User: The target is a bacterial OmpR/PhoB-type domain-containing protein: MGFVGADATLPLELTGPHRGLRIDQAARRVFIGGHELIPPLSVAQYRLLELLLDHEGEVVSRDAIVEAVWPEEAAMGVSEQAIDALVRRLRERISAVDPDHRYIVTVRGHGFRLENR

The starting binder is an antibody Fv: VH: QVQLVQSGAEVKETGESLNISCKVSGNSSRSGPISWVRQMPGNGLEWMGRIYLRTGHTNYRPSFQGHVTISADKSTSTAYLQWRSLKASDTAMYYCARLPRGIIIGSGGSSGSDIWGQGTMVTVSS VL: EIVMTQSPLTLPVTPGAPASISCRSSQSLGGQFSKSSLDWYLQKPGQSPQLLIYLVSNRASGVPDRFSGSGSGTDFTLKISRVEAEDVGVYYCMQSLRRPDFGQGTRLEIK

Folding the sequences together gives this model.
């Protein structure tokens, strides 16, 4: 389960400098609409989110995800199902905080795109 | 038209600091990562690292990690390559570039992009 | 880190003759789901590098059709069907699947 509790009673910022998905690279902390995502994402989920944010608005292929998320020695064995499951789990963490916006869009036949607020 | 404009040539002594720059002119609607590439005299191209201007995220080739610092100023769309203490072996041509991102499909037009800075020659003498 | 090995390192060519440059990677560049991220660059004397071929076989804008690329897995080739004087320079292959790696370069010379 992701972000909950006292922070859930505060409204998400939908405009301004704290809107949408943001990360603090130095601290590896993730925010959605000004609310910190707690507990932290898994290493795999964080790497996927960072990749998507680095390429915001662009389609990120499944091969790019494998190279960013899995160690080199495991990369050749990664199934499409493993990739799709990782994306689903990240979506679930995000939607638990902001269910009203689709941040990660599937682009059939090509990959995934981050559409930030 | 997007262009990468680098700071001018530098003649330095060992032990001095240096900060060279790469400005993205034209401010396209999206900025890809900016890479730094070293070319030592008479040698080939070496990728040093990159920075994503939007996020500040950096990646370094391990051999350059800790030897240089890559940074950016988002407000001026400028990337920097910085040394705290230059060595004679830092004598080289330094390019900034937007390299093809072949497995990032949404940048397909930019995959064929030929965007390199003009180079900054750095000469370090003792 | 992927080691990119080019051969030959120096390539003297008679004007009008074909030329071929080999690039071999220490591991497969083939994505499980897409084409290999293998590009070719030319650095003419005194100039910045310029992209010739991207994604193994696609010519960059303005590149003459005498340049072609092919290959898969670990073995890639750049071909020039008829070498011209303006083709002199150093050719590099580069992989961009992860952190980019350049080959050591092939110097094309007119003989």
């Amino acid at each position: 389960m992701g972000f909950v509790g006292a922070d859930a009673t505060l409204p998400l910022e939908l405009t301004g400098p704290h809107r949408g998905l943001r990360i603090d690279q130095a601290a590896r902390r993730v925010f959605i609409g000004g609310h910190e995502l707690i507990p932290p994402l898994s290493v795999a989920q964080y790497r996927l989110l960072e990749l998507l944010l680095d390429h915001e608005g662009e389609v990120v292929s499944r091969d790019a995800i494998v190279e960013a998320v899995w160690p080199e020695e495991a990369a050749m064995g990664v199934s499409e199902q493993a990739i799709d499951a990782l994306v689903r789990r990240l979506r679930e963490r995000i939607s638990a905080v902001d269910p009203d916006h689709r941040y990660i869009v599937t682009v059939r036949g090509h990959g995934f795109r981050l559409e930030n607020r | 038209q997007v262009q990468l404009v680098q700071s001018g040539a530098e003649v330095k002594e060992t032990g001095e600091s240096l900060n060279i720059s790469c400005k993205v002119s034209g401010n396209s609607s999206r900025s890809g990562p900016i890479s730094w590439v070293r070319q030592m005299p008479g040698n080939g191209l070496e990728w040093m690292g990159r920075i994503y201007l939007r996020t500040g995220h950096t990646n370094y080739r391990p051999s350059f990690q800790g030897h240089v610092t890559i940074s950016a100023d988002k407000s001026t769309s400028t990337a920097y390559l910085q040394w705290r203490s230059l060595k004679a072996s830092d004598t080289a041509m330094y390019y900034c570039a937007r390299l093809p991102r072949g497995i990032i499909i949404g940048s397909g037009g930019s995959s064929g992009s030929d965007i390199w800075g003009q180079g900054t020659m750095v000469t370090v003498s003792s | 880190e992927i080691v990119m090995t080019q051969s030959p390192l120096t390539l003297p060519v008679t004007p009008g003759a074909p030329a071929s440059i080999s690039c071999r990677s220490s591991q497969s560049l083939g994505g499980q789901f897409s084409k290999s991220s293998l590009d070719w660059y030319l650095q003419k004397p005194g100039q910045s590098p310029q992209l010739l071929i991207y994604l193994v076989s696609n010519r960059a804008s303005g590149v003459p059709d005498r340049f072609s690329g092919s290959g898969s897995g670990t073995d890639f080739t750049l071909k020039i069907s008829r070498v011209e004087a303006e083709d002199v320079g150093v050719y590099y292959c580069m992989q961009s699947l992860r952190r980019p790696d350049f080959g050591q370069g092939t110097r094309l010379e007119i003989k």

Where do they meet?

Advisor: The heavy chain covers target residues around D54, H55 and E58, while the light chain faces an acidic helical surface including D63, E67 and E72. All structures and binding effects here come from computed models of the complex, with nothing measured. Numbering is sequential along each chain. Antibody residues are marked heavy or light, and unmarked residues are the target's.

User: What do heavy R54N and I103Y do in the first round?

Advisor: Predicted binding is stronger, making this the current lead. In CDR-H2, heavy N54 trades arginine's salt bridge with E56 for a hydrogen bond to the L53 backbone and contact with D54. In CDR-H3, heavy Y103 keeps its backbone bonds to S61, and its larger ring reaches D63 as well as A64. Either mutation could be responsible.

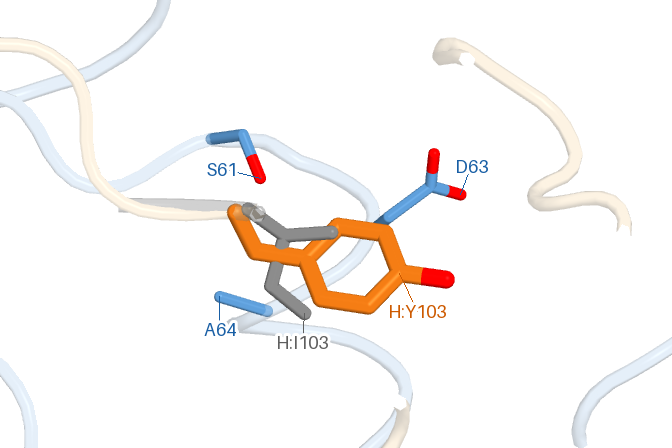
Heavy I103Y beside S61, D63 and A64, with the old side chain gray, the new one orange and target residues blue. These views use one predicted model apiece and draw its polar contacts as dashes; some don't hold up in repeat predictions, and the text doesn't count them.

User: What about heavy S29G, Y103H and I104D?

Advisor: The variant scores below the current lead and is dropped. Heavy I104 rests against H55, E58 and V60, whereas aspartate only grazes H55 and A64, plausibly because a short acid suits neither a valine nor a glutamate neighbor. Heavy H103 keeps similar partners, and heavy position 29 stays out of contact.

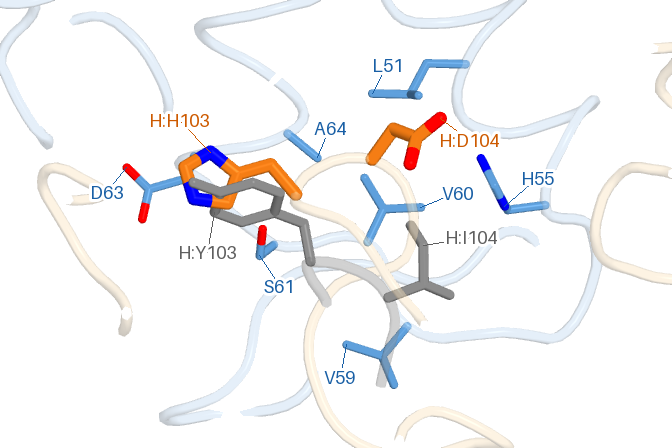
Heavy Y103H and I104D near H55, V60, S61, D63 and A64.

User: And light G31L with Q32R?

Advisor: The pair outperforms the current lead in silico and replaces it. In CDR-L1, light L31 lays a side chain against D63, which glycine hardly reaches. Light R32 keeps glutamine's bonds to D63 and the V78 backbone, and adds contact with M76 and a bond to its backbone. Arginine's long reach and hydrogen-bond donors seem to suit this loop.

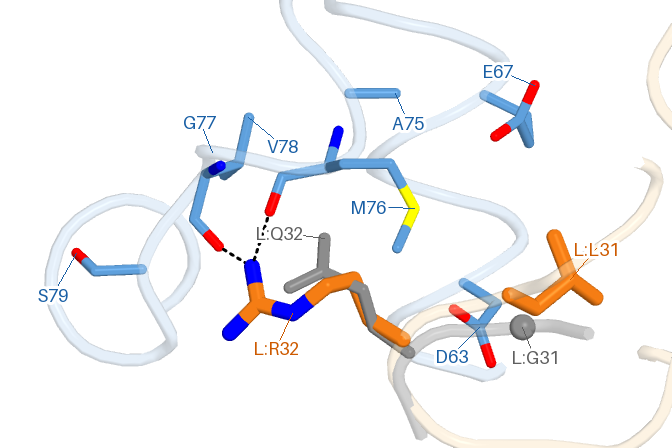
Light G31L and Q32R near D63, M76 and V78.

User: How do heavy R30T, H57R and G102E fare?

Advisor: The predicted effect is negative, so the lead stands. Heavy R57 turns histidine's hydrogen bond with D54 into a salt bridge and still touches Q25 and E50. However, heavy T30 loses arginine's contact with E58, and heavy E102 brings negative charge toward an acidic target without finding a partner. Those costs may outweigh the bridge.

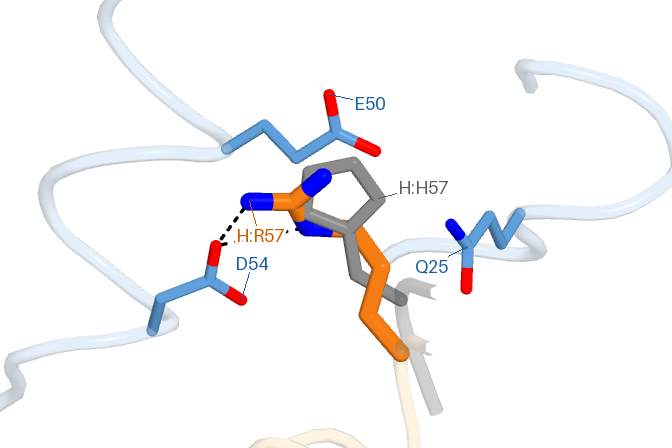
Heavy H57R beside Q25, E50 and D54.

User: What happens with heavy Y52Q plus light L97Y and R98M?

Advisor: Predicted binding is much weaker, and the set is discarded. The variant cannot be placed reliably, so its contacts are unknown. In the current lead, heavy Y52 lies against D54 and H55, light L97 touches E67, and light R98 in CDR-L3 forms a salt bridge with E67 and bonds to the E67 and W70 backbones. Methionine's side chain can make none of those bonds.

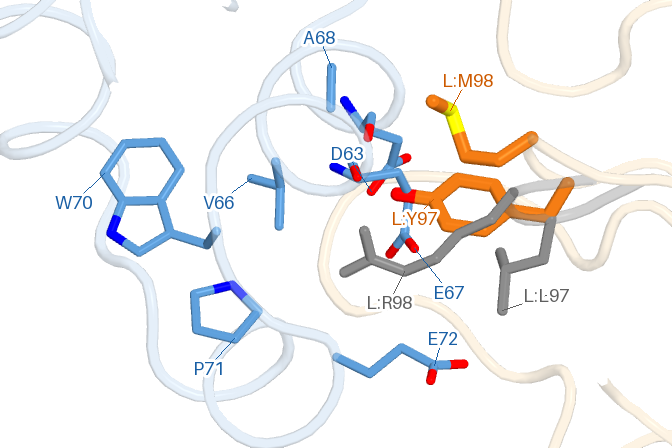
Light L97Y and R98M near E67, W70 and E72, with the variant laid onto the earlier design's pose.

User: Next, heavy S31A, Y52M and I104R?

Advisor: This scores far below the current lead and is not kept. Heavy R104 leaves isoleucine's place against H55, E58 and V60, touching S61 and A64 instead. Heavy M52 retains D54 but loses H55, and heavy A31 gives up a marginal contact. Heavy R101 also loses its bond to H55, so a poorer fit around that histidine is a plausible cause.

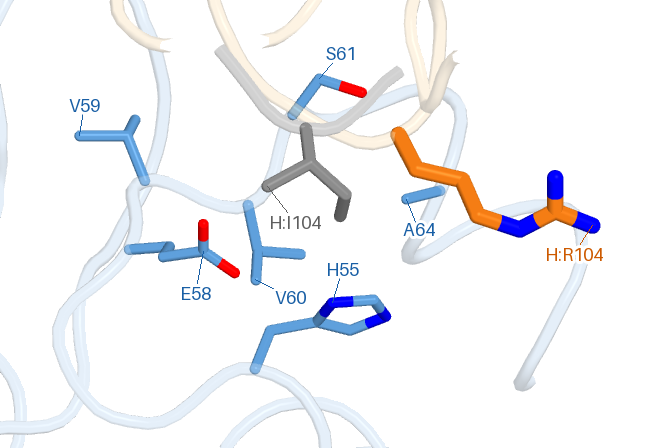
Heavy I104R near H55, E58, V60, S61 and A64.

User: What of heavy S107E with light R32I and R98H?

Advisor: They are predicted to destabilize the complex greatly, leaving the lead unchanged. Light I32 touches V66 but cannot make arginine's bonds to the M76 and V78 backbones. Light H98 offers just a hydrogen bond to E67, losing the salt bridge and backbone bonds. Heavy position 107 remains peripheral, which points toward the lost arginines.

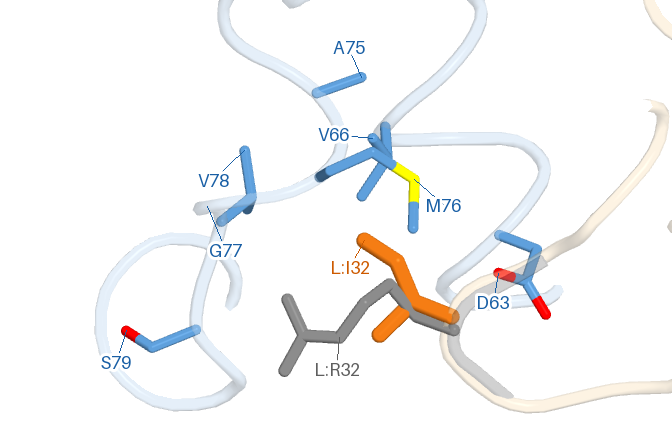
Light R32I near D63, V66, M76 and V78.

User: How about heavy P100S with light S34G and L97R?

Advisor: The predicted effect is positive, and this becomes the current lead. Where leucine merely touches E67, light R97 forms salt bridges with E67 and E72, a likely source of the gain. Light G34 loses serine's side-chain bond to D63 but keeps the backbone one. Heavy position 100 has no lasting contact either way, though it could affect loop shape.

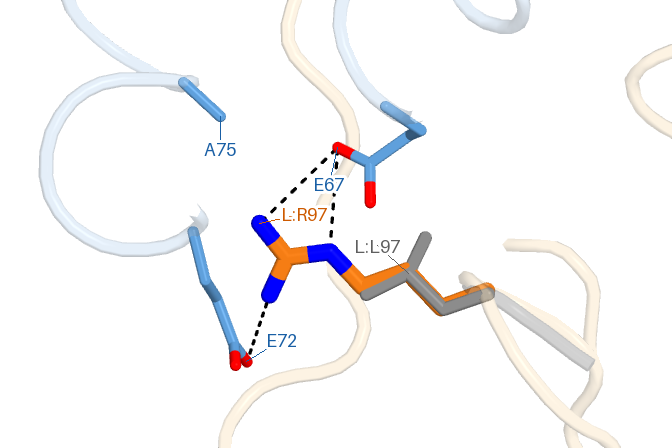
Light L97R beside E67, E72 and A75.

User: And heavy I105M with light R98H?

Advisor: The pair underperforms badly in silico and is set aside. Heavy M105 improves on isoleucine's faint contact with V59, adding a backbone bond. Light H98, though, again replaces arginine's network around E67, W70 and E72 with a hydrogen bond to E67. Histidine is shorter and mostly uncharged, and its recurrence makes it the likelier culprit.

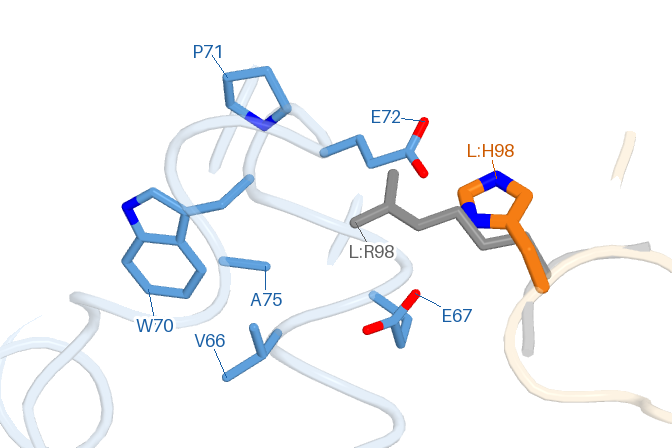
Light R98H near E67, W70 and E72.

User: What do light L31I and R32W do?

Advisor: Predicted binding is far weaker, so neither stays. Light I31 only brushes D63, where leucine covers D63 and E67. Light W32 lies against D63, A64 and E67, abandoning the M76 and V78 backbones, and light R98 loses its salt bridge. Bulk apparently cannot substitute for arginine's hydrogen bonds.

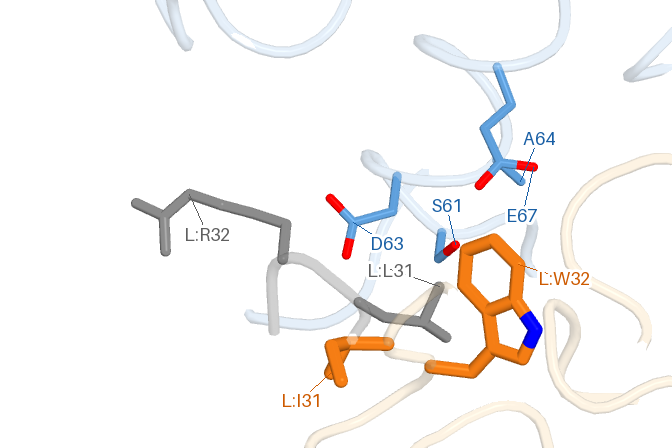
Light L31I and R32W near D63, A64 and E67, with the old binder laid onto the new pose.

User: What about heavy G106M with light G30D and F33Y?

Advisor: They are predicted to stabilize the complex and become the current lead. Glycine scarcely meets V59, while heavy M106 bonds backbone to backbone with it and fits against V59, S61 and H110. Light Y33 keeps the ring's contacts with R62, D63, E80 and I83 and adds a hydrogen bond to E80. Light position 30 still only skims M76. The gain comes despite light R97 losing its bridge to E72.

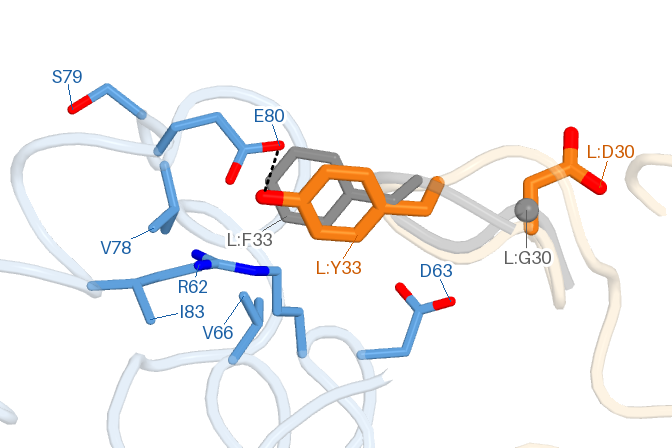
Light F33Y and G30D near R62, D63, E80 and I83.

User: And heavy G32A with Y52V?

Advisor: The variant scores far below the current lead, which stays. Heavy A32 loses glycine's backbone bond to D54, heavy V52 moves from tyrosine's partner D54 to E56, and the antibody shifts on the target. An added methyl may crowd this close approach, while valine may be too small to replace the ring.

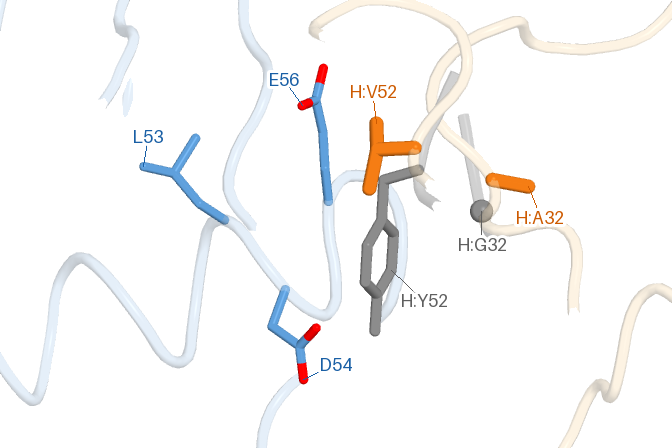
Heavy G32A and Y52V near L53, D54 and E56, with the old binder laid onto the new pose.

User: How do heavy H57I and M106I with light Y33G turn out?

Advisor: Predicted binding is weaker, and they are not adopted. Heavy I57 still touches Q25 and E50 but cannot hydrogen-bond to D54. Light G33 keeps only its backbone bond to D63, vacating the ring's place between R62 and I83. Heavy I106 preserves methionine's contacts, so the other mutations are more suspect.

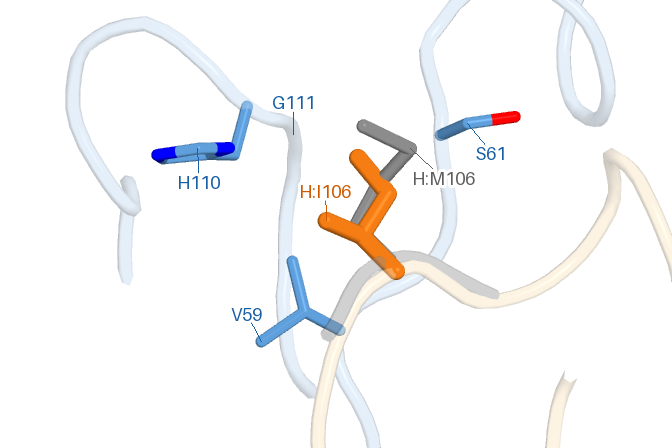
Heavy M106I beside V59, S61 and H110.

User: What about heavy R101F and I104V?

Advisor: The predicted effect is strongly negative, and the lead holds. Heavy F101 still touches H55 but loses arginine's hydrogen bond to it and the salt bridge with E58. Heavy V104 keeps most of isoleucine's contacts with H55, S61 and A64, so the missing arginine probably matters more.

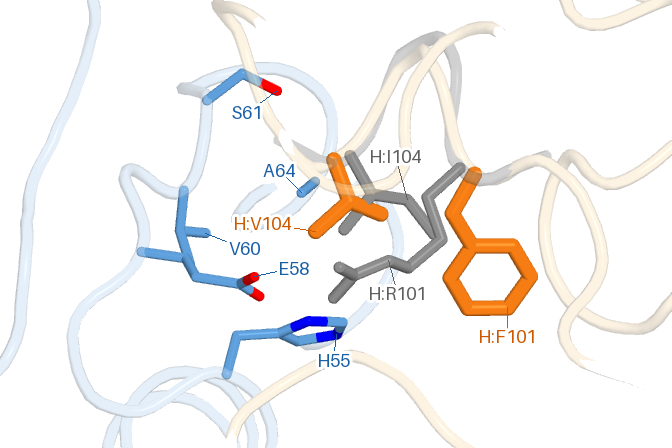
Heavy R101F and I104V near H55, E58, S61 and A64.

User: And heavy S31L and M106S with light L31Y?

Advisor: This underperforms the current lead in silico and is dropped. Heavy S31 by now touches H55 and bonds to E56 and E58, all of which leucine loses. Heavy S106 bonds to E58 but gives up V59, S61 and H110, presumably lacking the nonpolar bulk for that patch. Light Y31 keeps D63 but loses E67.

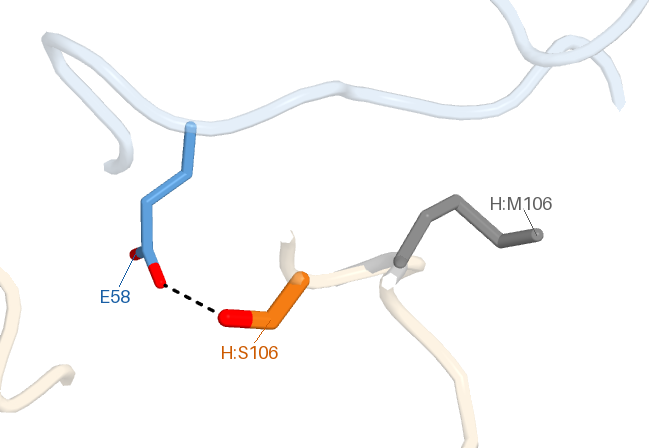
Heavy M106S near E58, with the old binder laid onto the new pose.

User: What do heavy N54L and light Y33F do?

Advisor: Predicted binding is essentially unchanged, so the current lead is retained. Heavy L54 loses asparagine's bonds to L53 and E56, and light F33 loses the bond to E80 while keeping the ring contacts. Unless the effects offset each other, these hydrogen bonds seem to contribute little.

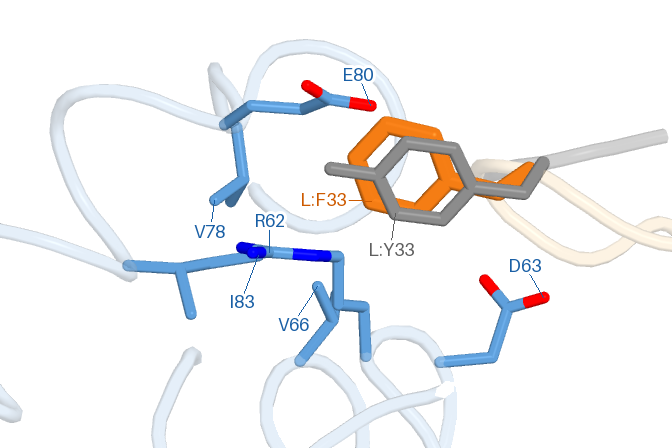
Light Y33F beside R62, D63, E80 and I83.

User: And heavy S31R with light Q27H?

Advisor: The variant scores level with the current lead and does not replace it. Heavy R31 exchanges serine's bonds to E56 and E58 for glancing contacts, and light H27 loses glutamine's bond to E72. Light R97 regains its bridge to E72, which may compensate.

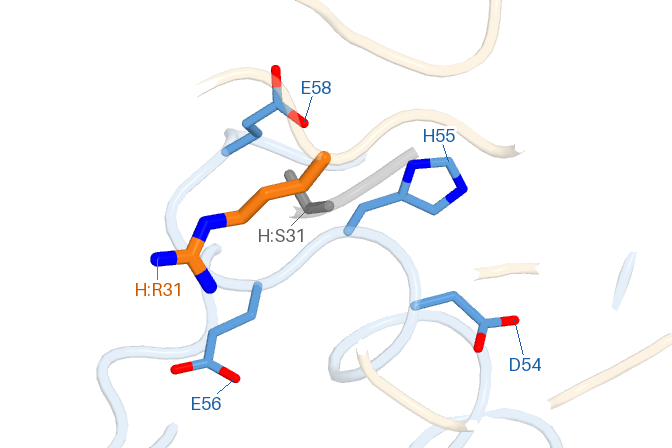
Heavy S31R near D54, H55, E56 and E58.

User: Which design is best overall?

Advisor: The one carrying heavy R54N, P100S, I103Y and G106M with light G30D, G31L, Q32R, F33Y, S34G and L97R. Its predicted binding is much stronger than the start's, with a confidently modelled interface: VH: QVQLVQSGAEVKETGESLNISCKVSGNSSRSGPISWVRQMPGNGLEWMGRIYLNTGHTNYRPSFQGHVTISADKSTSTAYLQWRSLKASDTAMYYCARLSRGYIIMSGGSSGSDIWGQGTMVTVSS VL: EIVMTQSPLTLPVTPGAPASISCRSSQSLDLRYGKSSLDWYLQKPGQSPQLLIYLVSNRASGVPDRFSGSGSGTDFTLKISRVEAEDVGVYYCMQSRRRPDFGQGTRLEIK

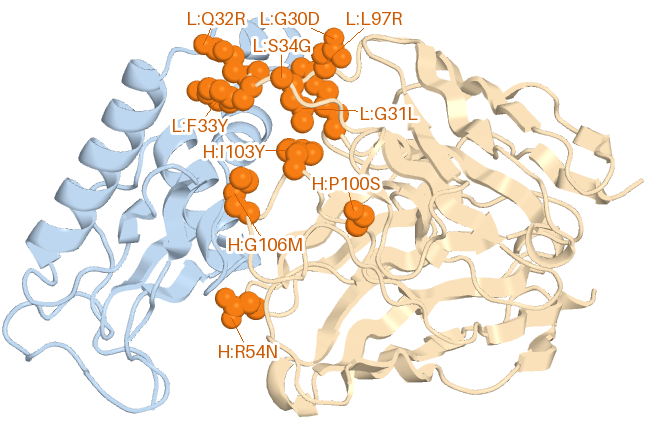
The whole final complex, target pale blue and binder pale orange, with side chains that differ from the start as orange spheres.

User: What does this target want from a binder?

Advisor: No mutation appears alone, so each preference is an inference. The predictions favor arginines with specific partners: light R97 and R98 at E67 and E72, heavy R101 at E58 and H55, and light R32 at the M76 and V78 backbones.

They also favor close-fitting side chains: heavy Y52 against D54, heavy Y103 and light L31 against D63, heavy I104 against H55, a sizable nonpolar residue at heavy 106 against V59 and H110, and an aromatic ring at light 33 between R62 and I83. Heavy G32 and H57 hydrogen-bond to D54, while CDR-H3's backbone pairs with V59 and S61. Heavy 54 and light 27 appear more tolerant.

The predictions argue against removing those arginines, replacing heavy Y52, or putting either charge at heavy 104. Although the site is acidic, added positive charge appears useful only where it reaches a partner without sacrificing fit.